User: The target is a Knr4/Smi1-like domain-containing protein from Niallia.

Target sequence: MIVNIWSVEVDDYTLEDLVQDDIILAEKHFNVKLPKSYIDLLKIKNGGTLQYNALPFKQNQEEDDNYIIIEYLFGIKQGEGIFQTNYFVEEWKIERENIIILSGDGHEWLALDYNESSSNPSVIYIFSEENEFIRLFDSFDEMLDNLYIYEEEEEEVDGAIVFTLEEARELIKSSDTTDILNGISAYEKLYGEDGKVLNEQLQNLLVLIKSENEIISNEAGRSAWYLITYELTDDKQFINEIARIFGESTNPVFKLFRDEILEYIEDKK

Starting nanobody, numbered sequentially: QVQLQESGGGLVQAGGSLRLSCAASGSISGILSMTWYRQAPGKQREWVATMMRGGKKAYASSVEGRFTLSRDNAKNTVYLQMNSLKPEDTAVYYCNLFRGRDLYWGQGTQVTVSS

In silico complex, binder last:
């Protein structure tokens, strides 16, 4: 019996239903035997985001990292899913042959390793920048037995840096362009008791959107578009001033944001 | 953890083509906008192109008609196809993705166009 490890949400990783020809083509392409338990999982859902999304990670010597997160598993369809293995190996310079990429984020990867057997692969974790390859499990079945549900604290879910309000204020005041952009984003994670954005965030954007630095003004415009379109502010003075700036601008990215807002308003009717 | 990796840069003759990739960890279904920037030595960073989740795109006048944004949902990757490259396109190219609440930066990939 296979535990259903798939998230119930629809996602972009799920491919059309698995059929026998998909399996035959994949095993011929890689010249291997795929694990039966992997195939059985894909018969339920041909790739997707995982509900059971964590594995123990014993070789990390830092106190905070006794696990790894596996967000999704690839399914099987010609040109998609695991068939992209060679593309990932070449694009990300992974220096290991005879593997099938099951998941990854561009820097860390989960793979089946067929170097010792073409029919009973081990499971490895890959740090591609270091070209470090760690054997996690002797089989895919062992990996499945070790999957568990990671209970996330809100601040750590996607690896994004979470700034305090004081840190966000310092970023906005910085002379460094990247710091200012990170400050704009940091404020987007902060809000008051009403669930709306902080007033100082709106004031920051009204200043930054007029910056002579195109990178800053474009990012401020992106933030203003986000706050308006996702109804994170109802401040009419802010909305009217942003509309004026977008409407009067020859900046093609502000035209893009204006068109997005106009479409949103029309769809709302 | 969500991370970005640019790739596909390199040395190319003027008039040639390159395709830059920006691969994101995890699903890109949450990506609301994606932007490419570039910075040549001794110059300010400049905006190149932006694509919105719904497919709307905008390009800098210096690249319009030569550069094309696209995405591949299966690979969690967005692309910048650069055709008819000029020496003036020589720069480090940076990818930036916005996924509501979160803004992600890549480390950059070098593009060099020789005359």

Expert: Every structure and binding effect here is a computer prediction, not a measurement.

User: Should S27R go into the affinity-maturation round?

Expert: Optional; predicted binding is about the same. In the binder's CDR1, Ser27 only grazes the target's Tyr13 and Glu71. Arginine lies against Ile69 and Glu71 and hydrogen-bonds to the Ile69 backbone, and the pose shifts. The extra contacts bring no clear benefit, so the starting design remains the incumbent.

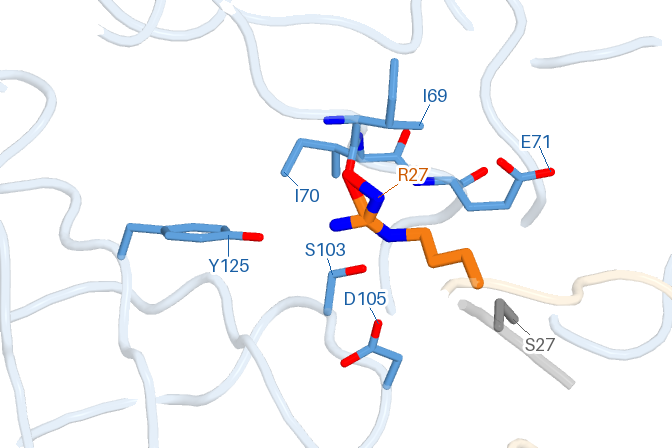
S27R near the target's Ile69 and Glu71, with the old side chain gray, the new one orange and target residues blue. The close-ups each come from a single predicted structure, whose polar contacts are dashed; a bond that most other predictions lack is treated as absent in the text.

User: Does the A58S mutant hold on to the target more tightly?

Expert: Seemingly not; its modelled grip loosens. Ala58 in CDR2 rests on the target's Pro252 and Leu256. Serine keeps both contacts and adds a hydrogen bond to the Pro252 backbone, which may not repay the cost of putting a hydroxyl in a nonpolar spot.

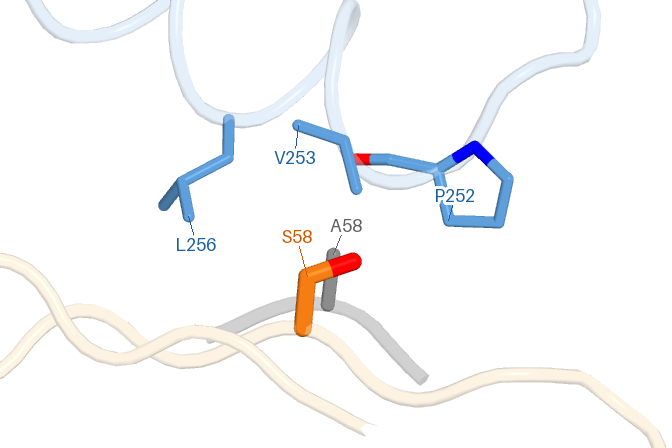
A58S beside the target's Pro252, Val253 and Leu256.

User: Is A58F expected to increase the binder's affinity for the target?

Expert: No; a large decrease is expected. The mutant cannot be placed reliably on the target, so its contacts are unknown. The space against Pro252 and Leu256 that accepts alanine is probably too tight for a ring.

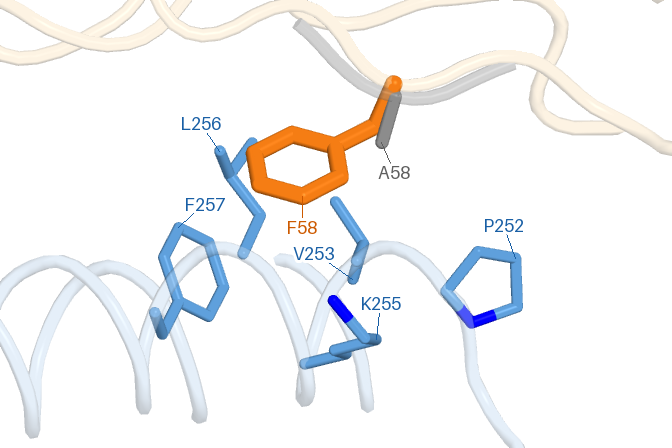
A58F overlaid on the earlier pose, near the target's Pro252 and Leu256.

User: Should S33V go into the maturation round?

Expert: Yes; it is predicted to boost binding. Ser33 in CDR1 just brushes the target's Arg222, whereas valine presses against both Arg222 and Trp225, although the binder's Phe98 loses its own contact with Trp225. A branched nonpolar side chain plausibly covers the indole and the arginine's carbon chain better. This mutant becomes the incumbent.

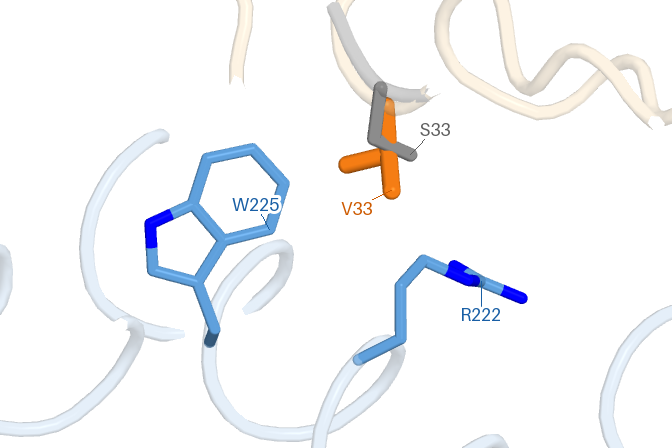
S33V beside the target's Arg222 and Trp225.

User: Does adding K56R give a tighter hold?

Expert: Seemingly yes, in the model. The incumbent's Lys56, in CDR2, touches the target's Leu256 and forms a salt bridge with Glu263. Arginine keeps these, reaches Asp259 and also pairs with Glu260. Its broad guanidinium group probably spans this acidic patch better than lysine's single amine. S33V/K56R is now the incumbent.

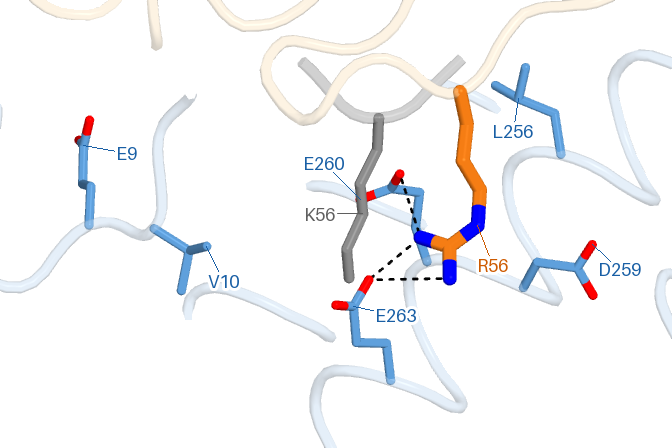
K56R among the target's Leu256, Asp259, Glu260 and Glu263.

User: Is V33S expected to increase affinity?

Expert: No; a decrease is expected. Restoring serine gives up the target's Trp225 and leaves only a glancing contact with Arg222. The pose shifts too, costing framework contacts at the binder's Asn73 and Ala74 while adding others. Valine appears to earn its place even with Arg56 present, so it stays.

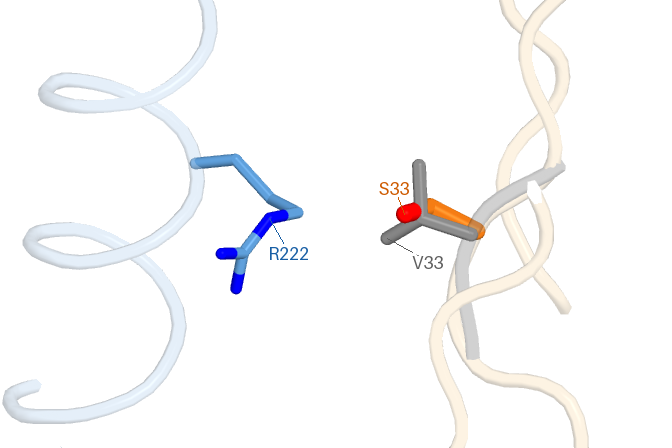
V33S next to the target's Arg222.

User: Should S27N go into the maturation round?

Expert: Optional; binding seems unaffected in the prediction. In the incumbent, Ser27 skims the target's Asp105. Asparagine settles against Ile69 and Glu71, but the pose moves and the binder's Asn73 and Ala74 lose contacts, perhaps offsetting any gain.

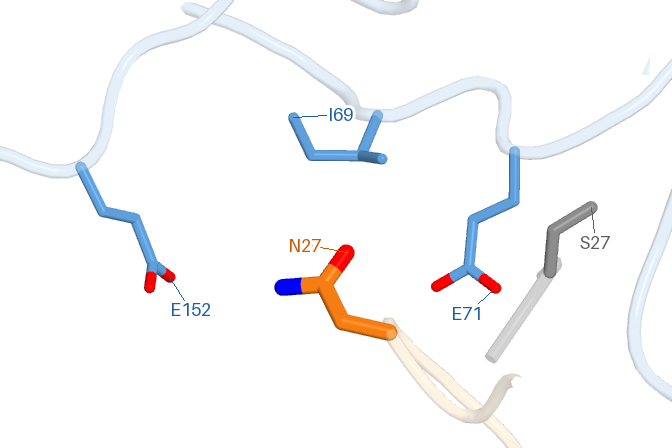
S27N near the target's Ile69 and Glu71.

User: Does the M52L mutant grip more tightly?

Expert: Seemingly not; the predicted grip is weaker. Met52 in CDR2 touches the target's Trp225, Leu256, Phe257 and Glu260. Leucine keeps the last three but misses Trp225. Both are hydrophobic, so methionine's longer, more flexible chain is the likely advantage.

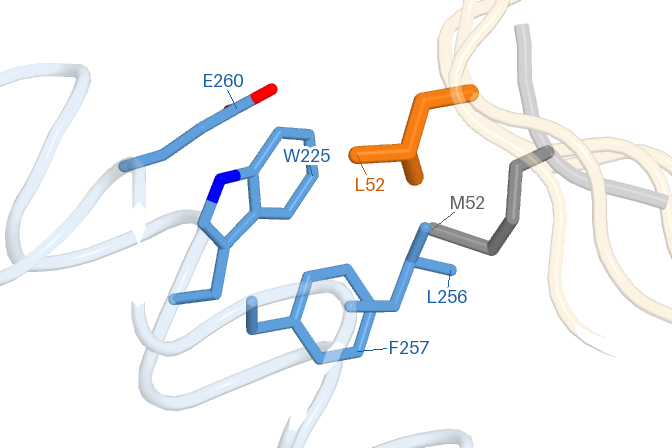
M52L among the target's Trp225, Leu256, Phe257 and Glu260.

User: Is S27A expected to raise affinity?

Expert: No; essentially no difference is expected. Serine hardly reaches the target's Asp105, and alanine makes only faint contact with Asp105 and Glu71. With arginine, asparagine and alanine all neutral, this position seems to contribute little.

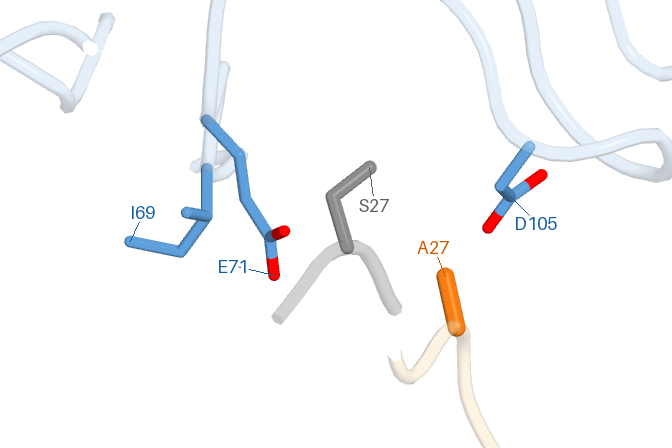
S27A near the target's Glu71 and Asp105.

User: Should T50S go into the maturation round?

Expert: No; it is predicted to undermine binding. Thr50 in CDR2 leans on the target's Leu256, and serine, lacking the methyl group, scarcely meets it. The pose shifts, framework contacts rearrange, and the binder's Arg56 no longer lies against Glu260. That methyl may help seat the whole loop.

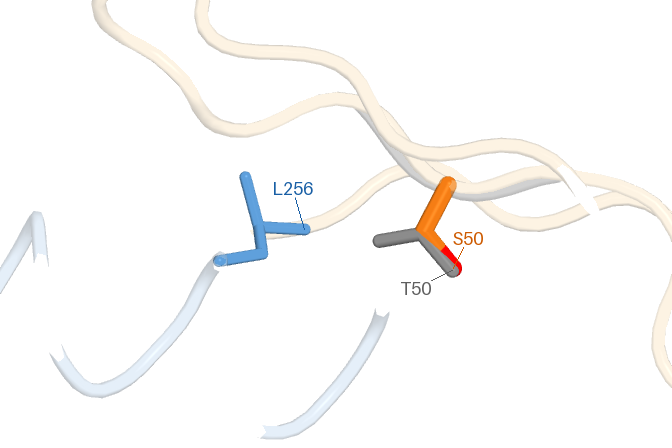
T50S beside the target's Leu256.

User: Does the L32F mutant hold on more tightly?

Expert: Seemingly not; its computed hold slackens. Leu32 in CDR1 nestles among the target's Trp225, Tyr226 and Tyr230. Phenylalanine keeps Trp225 and Tyr230 but loses Tyr226, suggesting that a flat, rigid ring fits this aromatic cluster less well than a branched chain.

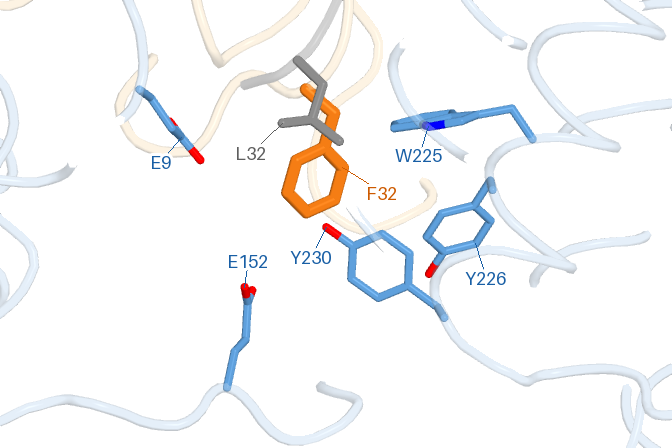
L32F among the target's Trp225, Tyr226 and Tyr230.

User: Is A58W expected to increase affinity?

Expert: No; a steep drop is expected. As with phenylalanine, no trustworthy binding pose emerges. The indole presumably cannot fit where alanine meets the target's Pro252 and Leu256.

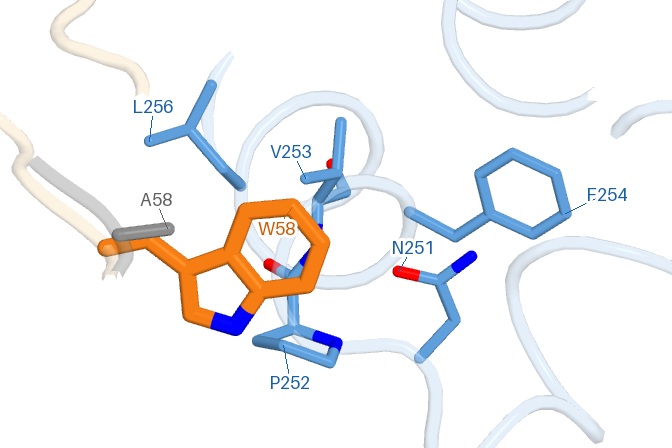
A58W overlaid on the earlier pose, near the target's Pro252 and Leu256.

User: Should G100M go into the maturation round?

Expert: Optional; modelled binding hardly moves. Gly100 in CDR3 sits just within reach of the target's Tyr226, while methionine rests on Tyr230 in a shifted pose. The contacts do not explain why this brings no gain. The incumbent keeps glycine.

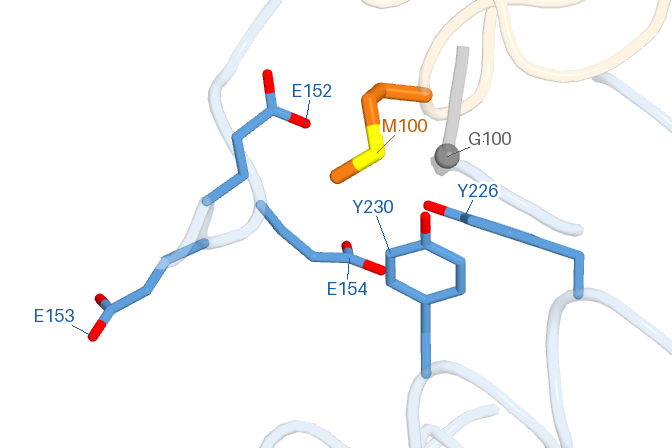
G100M near the target's Tyr226 and Tyr230.

User: Does the A58L mutant hold the target more tightly?

Expert: Seemingly not; a looser grip is predicted. Leucine touches the target's Pro252 and Leu256 just as alanine does, but the pose shifts. The binder's Trp105 picks up the target's Ile215, while its Asn73 and Ala74 lose contacts, including a backbone hydrogen bond to the target's Gly106. The added bulk probably nudges the nanobody out of position.

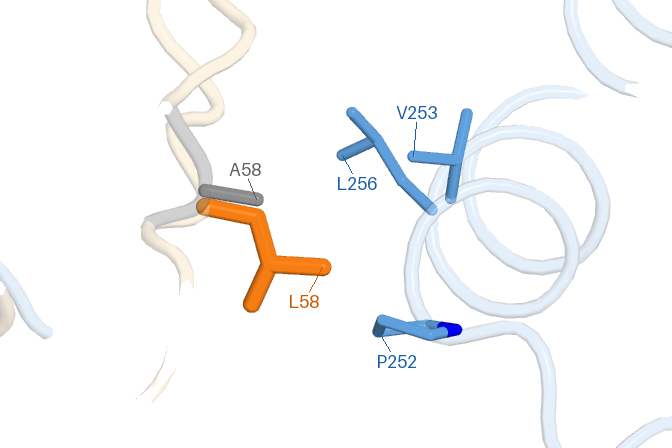
A58L beside the target's Pro252, Val253 and Leu256.

User: Is A58F expected to increase affinity now that Val33 and Arg56 are present?

Expert: No; a large decrease is again expected. Alanine's fit against the target's Pro252 and Leu256 gives way to a complex that cannot be modelled with confidence. The two retained changes apparently make no room for the ring.

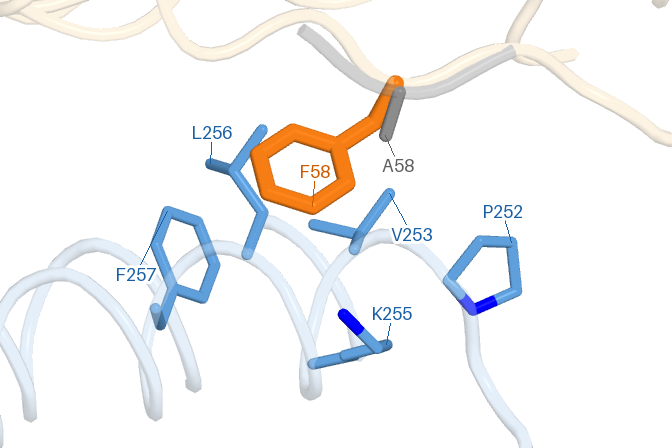
A58F overlaid on the incumbent's pose, near the target's Pro252 and Leu256.

User: Which design comes out best overall?

Expert: S33V/K56R, which is predicted to bind far better than the starting nanobody and has a confidently modelled interface.

Its sequence is: QVQLQESGGGLVQAGGSLRLSCAASGSISGILVMTWYRQAPGKQREWVATMMRGGRKAYASSVEGRFTLSRDNAKNTVYLQMNSLKPEDTAVYYCNLFRGRDLYWGQGTQVTVSS

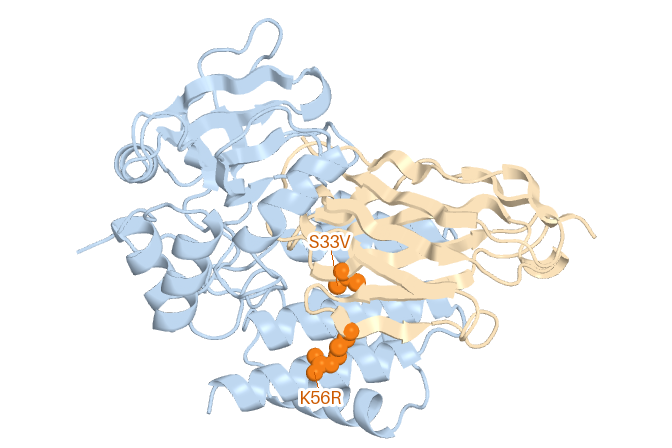
The final complex, with the target pale blue, the binder pale orange and the S33V/K56R side chains as orange spheres.

User: What does this target want from a binder?

Expert: The predictions favor closely fitted, mostly nonpolar side chains against its helices, with a positive charge beside them. In CDR1, that means Leu32 on the target's Trp225, Tyr226 and Tyr230, and Val33 on Arg222 and Trp225. In CDR2, Thr50, Met52 and Ala58 share the target's Leu256, with the flexible methionine also reaching Trp225, while Arg56 pairs with the target's Glu260 and Glu263.

Other modelled contacts go untested, including the binder's Phe98 on the target's Arg222 and Tyr226, its Asp102 paired with Lys189, and its framework Tyr37 and Arg45 on Ile215. Binder positions 27 and 100 tolerate the changes tried but gain nothing from them.

The predictions argue against serine at binder positions 33 and 50, phenylalanine at 32 and leucine at 52. Above all, they favor keeping position 58 small and nonpolar: serine and leucine both fare worse than alanine, and aromatic rings far worse.